A methionine, flanked by leucine and valine side chains, marks the hydrophobic part of this helical binding site. It belongs to a hybrid signal transduction histidine kinase and diguanylate cyclase/phosphodiesterase from Alcanivoracaceae, and the sequence here may be just one domain.

Target: MSRQEAVDLAVIQELKEVMGADFPRLVVSFVKDGEQRLRAIQGGLVAADVEVVRQQAHSFKGSSGNLGAVRVSALCLEMESAARDGDLAVAASLFDPLREAFESARMRLESL

Starting minibinder, 92 residues: SRFPELIEVIEEAIAEADRILAELLRDDPKQDPGEIIRKIIRLLRKLRALAKAIGEDQDVTEDEEDEAKKLIRRLKRLVKMLIDALFQRQDD

This is the structural model for those sequences.
């Protein structure tokens, strides 16, 4: 079950205090990377390439977790675990929830 | 006061930022932009924690605080350079 908050606001406030006017540029970079990772994950799922799915989910977990996008990070952890176990069907079932979590995080980050 | 330990941590963070910038500028095709983003965000969170630790240390002298603030400004500048370089690369 998805968490209620799309991002950890305490983390975001800390980053904004440090970065000031540069914070929106970090958000743009994160969003571009996340969109590319979602495309790569989808491609890996279509190709039945569990290693691509695992690698992409692992990296996305790291960047999203550090930015405070906790739902994205949690879903990435689940997807990484499923891909590690070779459970492509389980990994595929997590894609739409992951995409929705990312969009929610994106909308929240862009409004801050 | 743990001031010397705080300075060492700030200097290590600066060295880390320098390494990430060098990595980013090499344009290595194996380079993972998401890993660079993760490292940048980790540095930003560390920078904030270091600034907070200096401000909360009641035994830090004015001279020590000035020294730490100069290093933190340098780290902040390096992180801005990392973000700019990453943003430029993603536009290319």
């Amino acid at each position: 079950m998805s968490r209620q908050e799309a991002v950890d606001l305490a983390v975001i406030q800390e980053l904004k205090e440090v970065m000031g006017a540069d914070f929106p540029r970090l958000v743009v970079s994160f969003v571009k990377d996340g969109e590319q990772r979602l495309r790569a994950i989808q491609g890996g799922l279509v190709a039945a390439d569990v290693e691509v799915v695992r690698q992409q989910a692992h990296s996305f977990k790291g960047s999203s977790g550090n930015l405070g996008a906790v739902r994205v990070s949690a879903l990435c952890l689940e997807m990484e675990s499923a891909a590690r176990d070779g459970d492509l069907a389980v990994a595929a079932s997590l894609f739409d929830p992951l995409r929705e979590a990312f969009e929610s995080a994106r909308m929240r980050l862009e409004s801050l | 006061s743990r001031f010397p330990e705080l300075i060492e941590v700030i200097e290590e963070a600066i060295a880390e930022a320098d390494r990430i910038l060098a990595e980013l500028l090499r344009d290595d095709p194996k380079q993972d932009p998401g890993e660079i983003i993760r490292k940048i965000i980790r540095l930003l969170r560390k920078l904030r924690a270091l600034a907070k630790a200096i401000g909360e240390d009641q035994d830090v002298t004015e001279d020590e605080e000035d020294e730490a603030k100069k290093l933190i400004r340098r780290l902040k500048r390096l992180v801005k350079m990392l973000i700019d370089a990453l943003f430029q690369r993603q536009d290319d």

All structures and binding outcomes here are computational estimates, and none has been measured.

The binder's second helix runs from a polar patch on the target (Asp33, Arg37, Ser59) to the hydrophobic one (Leu15, Val18, Met19). Its third helix follows the target from Asp22 to Lys32. Each variant is made from the running best and compared with it.

### Variant 1: R45A+Q90S

R45A+Q90S ranks lower than the starting design. Binder Arg45, on helix 2, only grazes the target, while Gln90, on helix 3, hydrogen bonds to target Ser29 and rests against Lys32. The variant has no reliable pose. Serine may be too short to make the glutamine's bonds, but either change could be responsible.

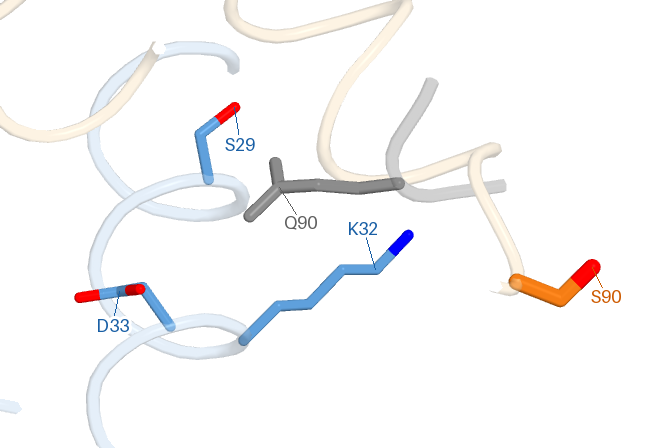
Q90S overlaid on the earlier pose, with the old side chain gray, the new one orange, and target Ser29, Lys32 and Asp33 blue. Throughout, dashed lines are the polar contacts of just the one model drawn; only those that persist from model to model count as bonds in the text.

### Variant 2: G34R+R48K

Predicted binding is reduced with G34R+R48K. On binder helix 2, the Gly34 backbone hydrogen bonds to target Asp33, and Arg48 lies against target Val18 and forms a salt bridge with Glu14. The model cannot place the variant confidently. Arginine may crowd the polar patch, and lysine keeps the charge at 48 but has less reach.

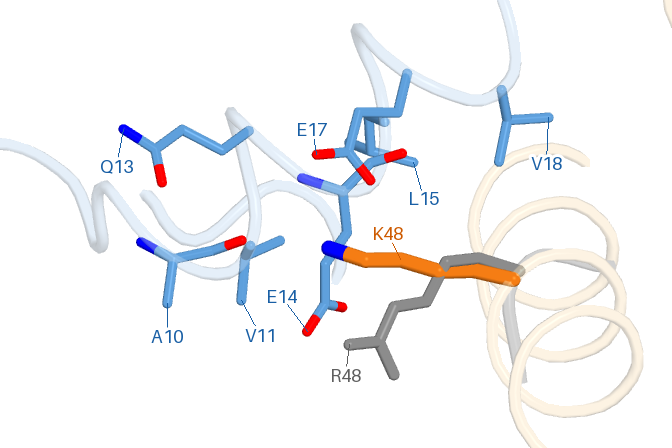
R48K overlaid on the earlier pose, near target Glu14, Glu17 and Val18.

### Variant 3: I41A+I83F

I41A+I83F is inferior by the score. Binder Ile41 sits against target Leu26, Asn66 and Leu67, and binder Ile83, on helix 3, meets Met19 and Arg25. No dependable pose emerges, so a gap at 41 and crowding at 83 are both only possibilities.

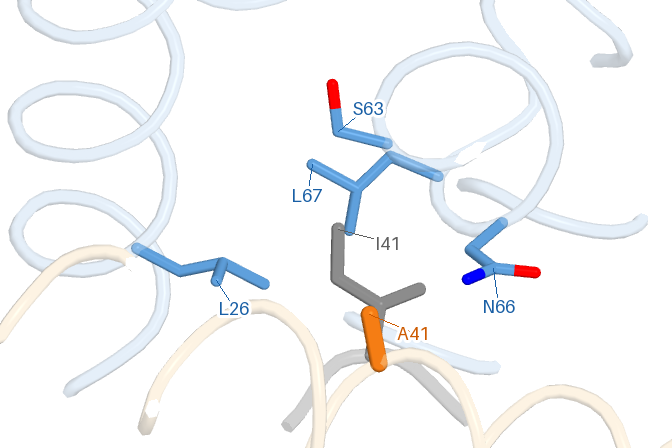
I41A beside target Leu26, Ser63, Asn66 and Leu67.

### Variant 4: E35Y

With E35Y, the design is less likely to bind, by the model. Binder Glu35, early in helix 2, merely brushes target Arg37 and His58, yet the tyrosine version cannot be placed with confidence. Such light contacts do not explain the result.

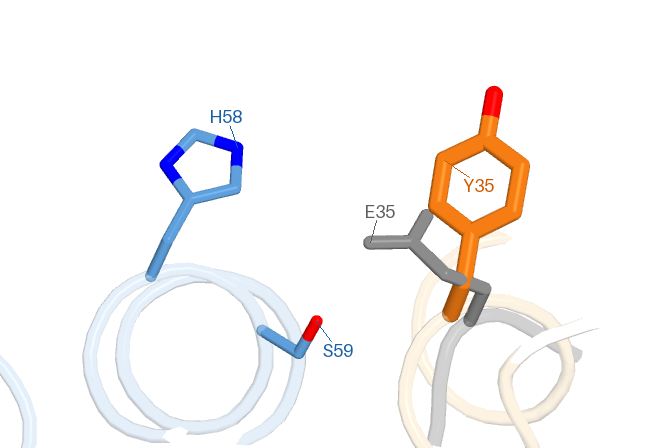
E35Y overlaid on the earlier pose, near target His58 and Ser59.

### Variant 5: R38Q

R38Q improves predicted binding and becomes the running best. Binder Arg38, on helix 2, lies against target Gly62 and Ser63. Glutamine keeps the Gly62 contact and trades Ser63 for Asn66, with which it forms a hydrogen bond. A shorter, neutral amide seems to suit this uncharged stretch of the target.

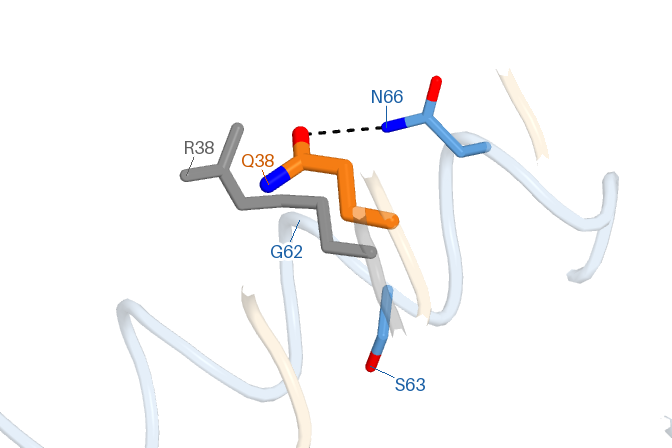
R38Q with target Gly62, Ser63 and Asn66.

### Variant 6: D32E+G34L

D32E+G34L ranks lower. Binder Asp32, in the loop before helix 2, forms a salt bridge with target Arg37 and a hydrogen bond with Ser59, while binder Gly34 makes only glancing contact. The variant's placement is uncertain. Glutamate's extra carbon could misalign the acid group, or leucine could be a poor match for these polar neighbours.

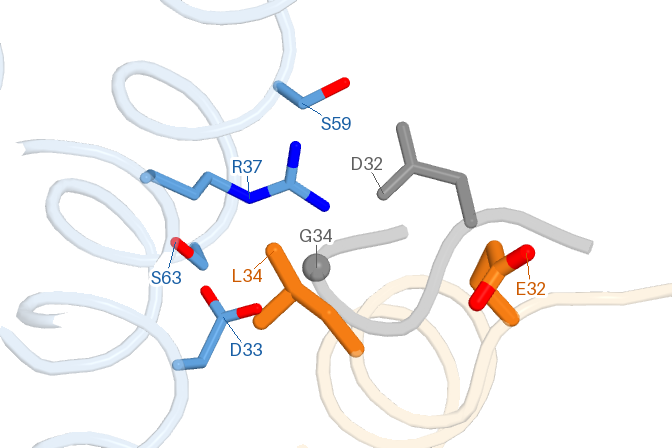
G34L and D32E among target Asp33, Arg37, Ser59 and Ser63.

### Variant 7: Q90W

Q90W leaves predicted binding about unchanged and is not kept. Tryptophan gives up the glutamine's hydrogen bonds to target Ser29 and lies against Lys32, Asp33 and Gln36. Elsewhere, binder Gln38 loses its bond to target Asn66, and binder Arg45 its contact with Val11. The broad ring may roughly repay those losses.

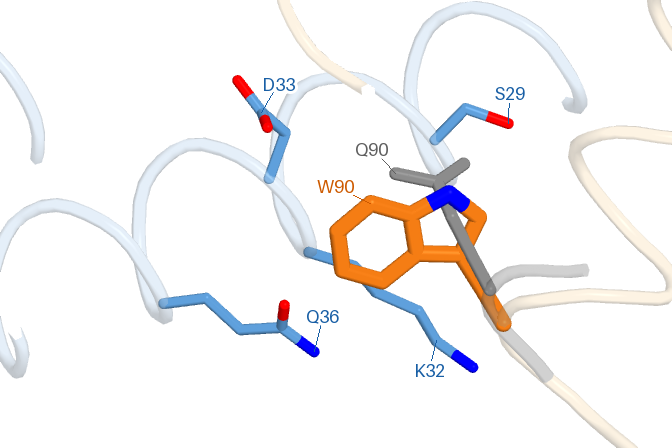
Q90W next to target Ser29, Lys32, Asp33 and Gln36.

### Variant 8: G34S+I41T

G34S+I41T is superior by the score, and both changes are carried forward. Where glycine hardly engaged, binder Ser34 hydrogen bonds to target Asp33 and Arg37 and touches Ser59. Binder Thr41 retains the isoleucine's contacts with target Leu15, Asn66 and Leu67, but not Leu26. Binder Ile37 also gains target Phe30, while the bond from binder Gln38 to Asn66 disappears. Serine's new bonds are a plausible source of the gain, though neither change is tested alone.

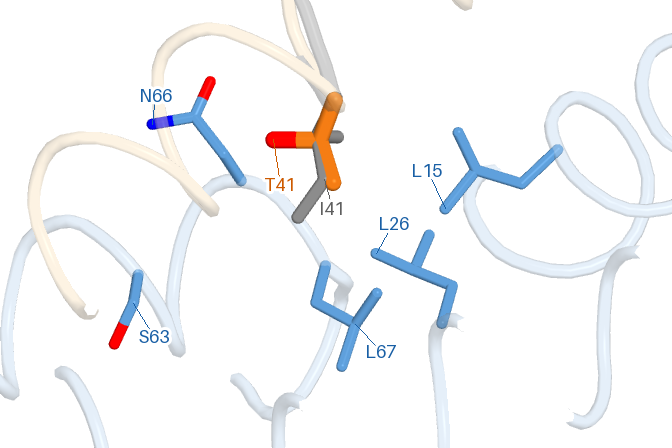
I41T surrounded by target Leu15, Leu26, Asn66 and Leu67.

### Variant 9: S34G+L86V

Predicted binding is greatly reduced by S34G+L86V. Returning to glycine removes the binder hydroxyl facing target Asp33 and Arg37, and valine shortens binder Leu86, which rests on target Ser29 from helix 3. No trustworthy pose remains. This fits a useful role for Ser34, although the valine may share the blame.

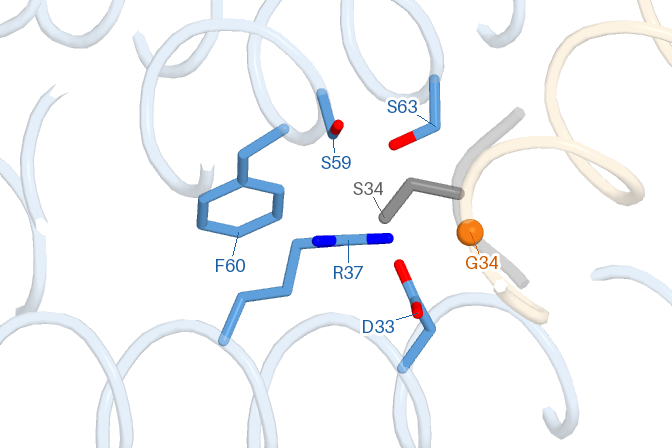
S34G facing target Asp33, Arg37 and Ser59.

### Variant 10: L44K+R48K

L44K+R48K ranks far lower. Binder Leu44, on helix 2, covers target Leu15, Val18 and Met19, and in the running best binder Arg48 pairs with target Glu17. The model finds no convincing arrangement for the variant. Burying a lysine's charge in that hydrophobic patch is probably costly, but R48K has now appeared in two lower-ranked variants and may contribute.

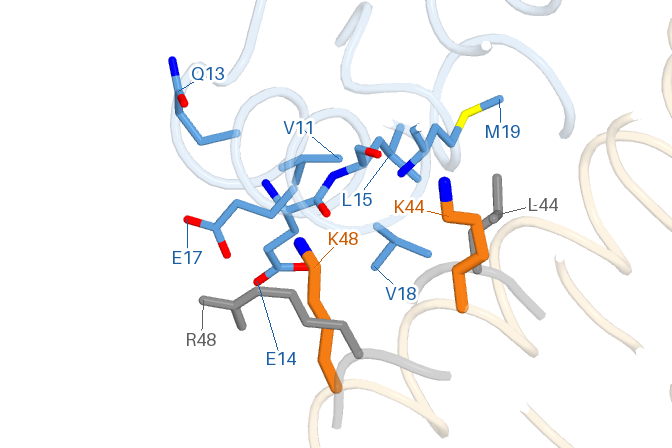
L44K and R48K overlaid on the earlier pose, near target Leu15, Glu17, Val18 and Met19.

### Variant 11: T41Y+Q90H

By the model, T41Y+Q90H is much less likely to bind. Binder Thr41 fits among target Leu15, Asn66 and Leu67, where a tyrosine ring may lack room. Histidine, in turn, may not reproduce the bonds from binder Gln90 to target Ser29. With no reliable pose, both explanations are tentative.

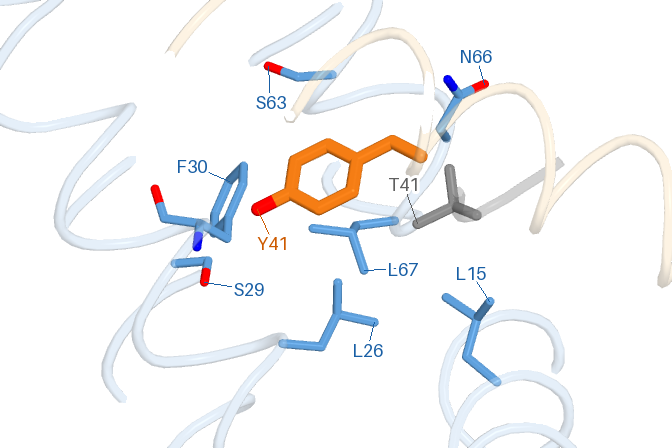
T41Y amid target Leu15, Leu26, Phe30, Asn66 and Leu67.

### Variant 12: R48Y+I83L

R48Y+I83L ranks higher and takes over as the running best. Binder Tyr48 gives up the arginine's salt bridge to target Glu17 but lies along Glu14, Glu17 and Val18. At binder position 83, leucine contacts target Leu26 where isoleucine met Met19. The gain comes despite binder Ile37, Leu44 and Phe87 losing contact with target Phe30, Val18 and Arg25, respectively. A ring can cover both valine and the carbon stems of glutamates, and leucine branches differently from isoleucine, so either change could improve the fit.

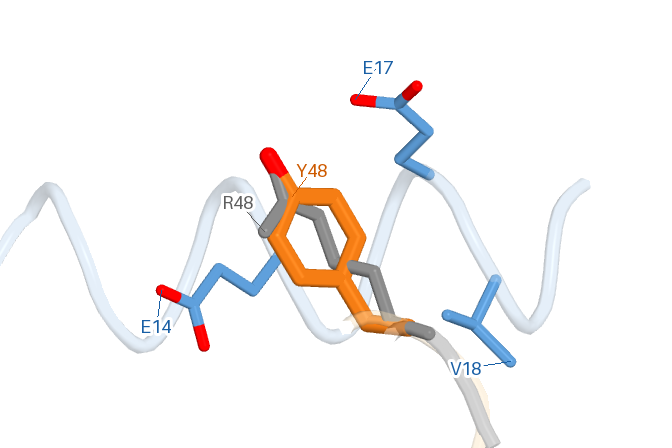
R48Y alongside target Glu14, Glu17 and Val18.

### Variant 13: S34N+D84A

S34N+D84A is far inferior by the score. Binder Ser34 bonds to target Asp33 and Arg37, and binder Asp84, on helix 3, forms a salt bridge with target Arg25. Alanine cannot make that bridge, and asparagine may be too large to stand in for serine. The variant has no dependable pose, and the two effects cannot be separated.

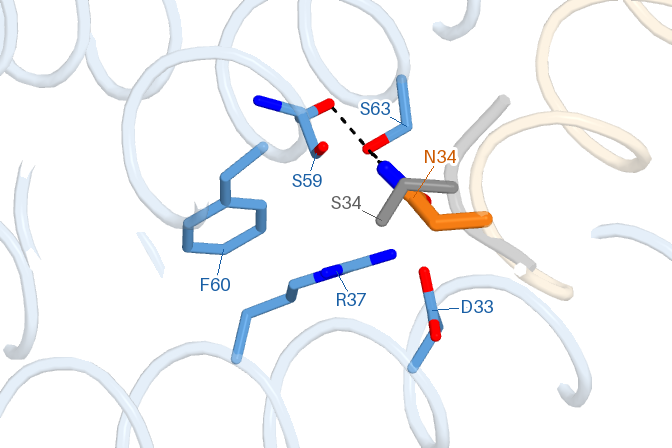
S34N near target Asp33, Arg37 and Ser59.

### Variant 14: L44A+V79I

Predicted binding is improved with L44A+V79I, and both changes stay. Binder Ala44 keeps target Met19 but lets go of Leu15, which binder Arg45 picks up. On helix 3, Ile79 just reaches target Met19, whereas valine had no steady contact. Binder Leu83 gains target Asp22, and binder Phe87 regains Arg25. The smaller residue at 44 may let the helices settle differently, though Ile79 could also be responsible.

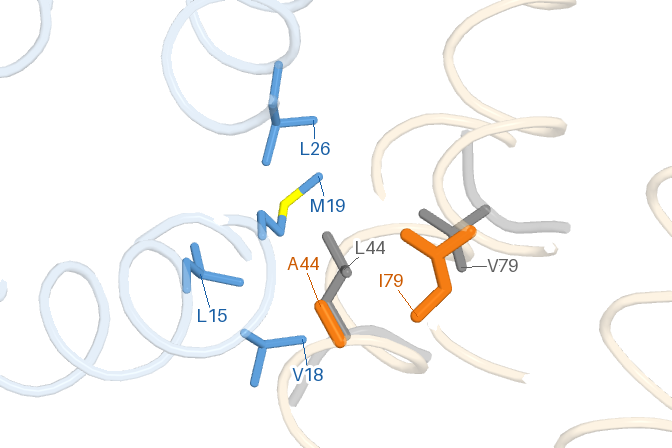
L44A and V79I around target Leu15, Val18, Met19 and Leu26.

### Variant 15: I37L+L47F

I37L+L47F ranks lower. On binder helix 2, Leu37 keeps target Ser29 and Ser63 but exchanges Asp33 for Phe30, while Phe47 touches Val18 just as leucine did. Binder Ala44 shifts from target Met19 to Val18, and binder Ile79 settles against Met19. These exchanges offer no clear reason for the drop.

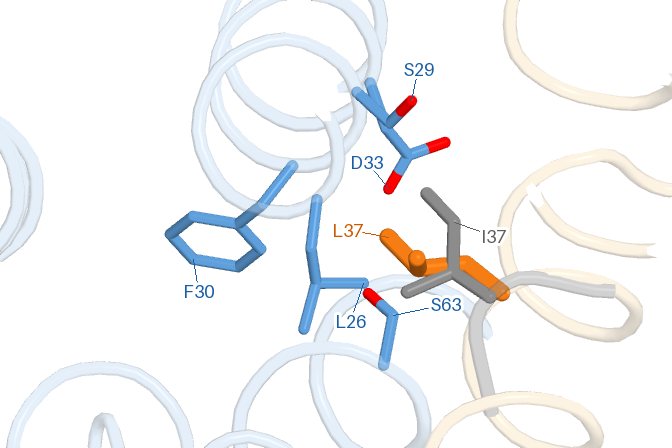
I37L with target Ser29, Phe30, Asp33 and Ser63.

### Variant 16: L83F

L83F sharply reduces predicted binding. Binder Leu83 nestles among target Asp22, Arg25 and Leu26, whereas phenylalanine contacts Met19 and Leu26. Binder Ala44 loses target Met19, and binder Gln90 no longer rests on Lys32. The ring seems too bulky here and may disturb both helices. This isolated change suggests that Phe83 also hurts variant 3.

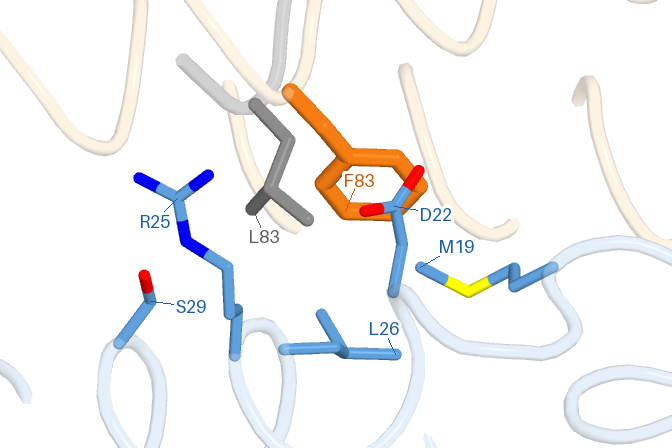
L83F among target Met19, Asp22, Arg25 and Leu26.

### Variant 17: I20V+F87E

I20V+F87E ranks about level with the running best and is not adopted. Binder position 20, on helix 1, has no steady target contact with either side chain. Binder Glu87 replaces the phenylalanine's contacts with target Arg25 and Val28 with a salt bridge to Arg25. Binder Ile37 also gains target Phe30, and binder Asp32 is no longer close to the like charge of target Asp33. Charge pairing may compensate for the lost ring.

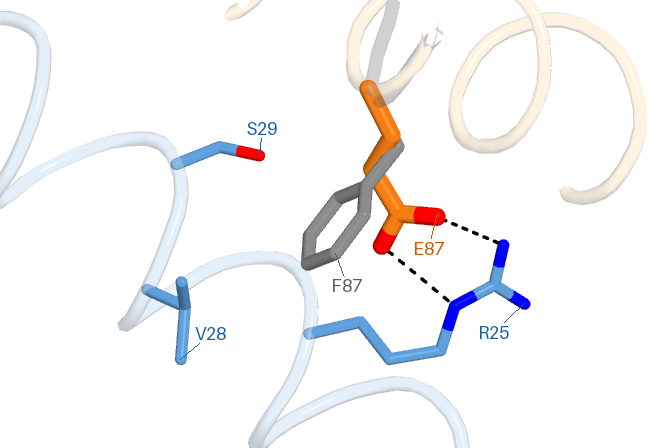
F87E beside target Arg25, Val28 and Ser29.

### The resulting design

The overall best is variant 14, which carries G34S+R38Q+I41T+L44A+R48Y+V79I+I83L. It ranks far higher than the start, and its interface is confidently predicted.

Final sequence: SRFPELIEVIEEAIAEADRILAELLRDDPKQDPSEIIQKITRLARKLYALAKAIGEDQDVTEDEEDEAKKLIRRLKRLIKMLLDALFQRQDD

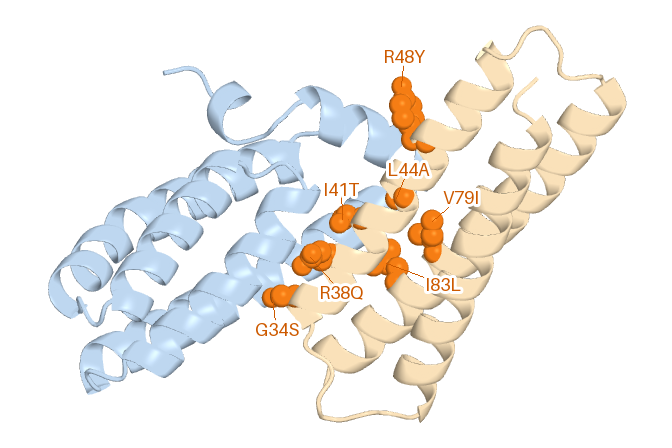
The final complex, with the target pale blue, the binder pale orange and the side chains that differ from the start as orange spheres.

### What this target wants

At the polar patch, the predictions favor short hydrogen-bonding side chains: binder Asp32 and Ser34 facing target Asp33, Arg37 and Ser59. Along helix 2 they favor Ile37, a neutral Gln38 beside target Gly62 and Asn66, and compact residues at 41 and 44 over target Leu15, Met19 and Leu26. Binder Arg45 pairs with target Glu14, while binder Leu47 and Tyr48 cover Val18. Only R38Q is shown to help by itself, as the other retained changes come in pairs.

On helix 3, the favored pattern is leucine at 83 with complementary charges around it: binder Lys80, Asp84 and Asp91 opposite target Asp22, Arg25 and Lys32, respectively. Binder Gln90 bonds to target Ser29, though tryptophan ranks similarly, and position 87 appears to accept either phenylalanine or glutamate.

The clearest thing to avoid is phenylalanine at binder position 83, and tyrosine at 35 is also disfavored on its own. With less certainty, since the evidence comes from paired changes, the predictions argue against residues larger than serine at 34, alanine or tyrosine at 41, lysine at 44 or 48, and removing the acid at 84.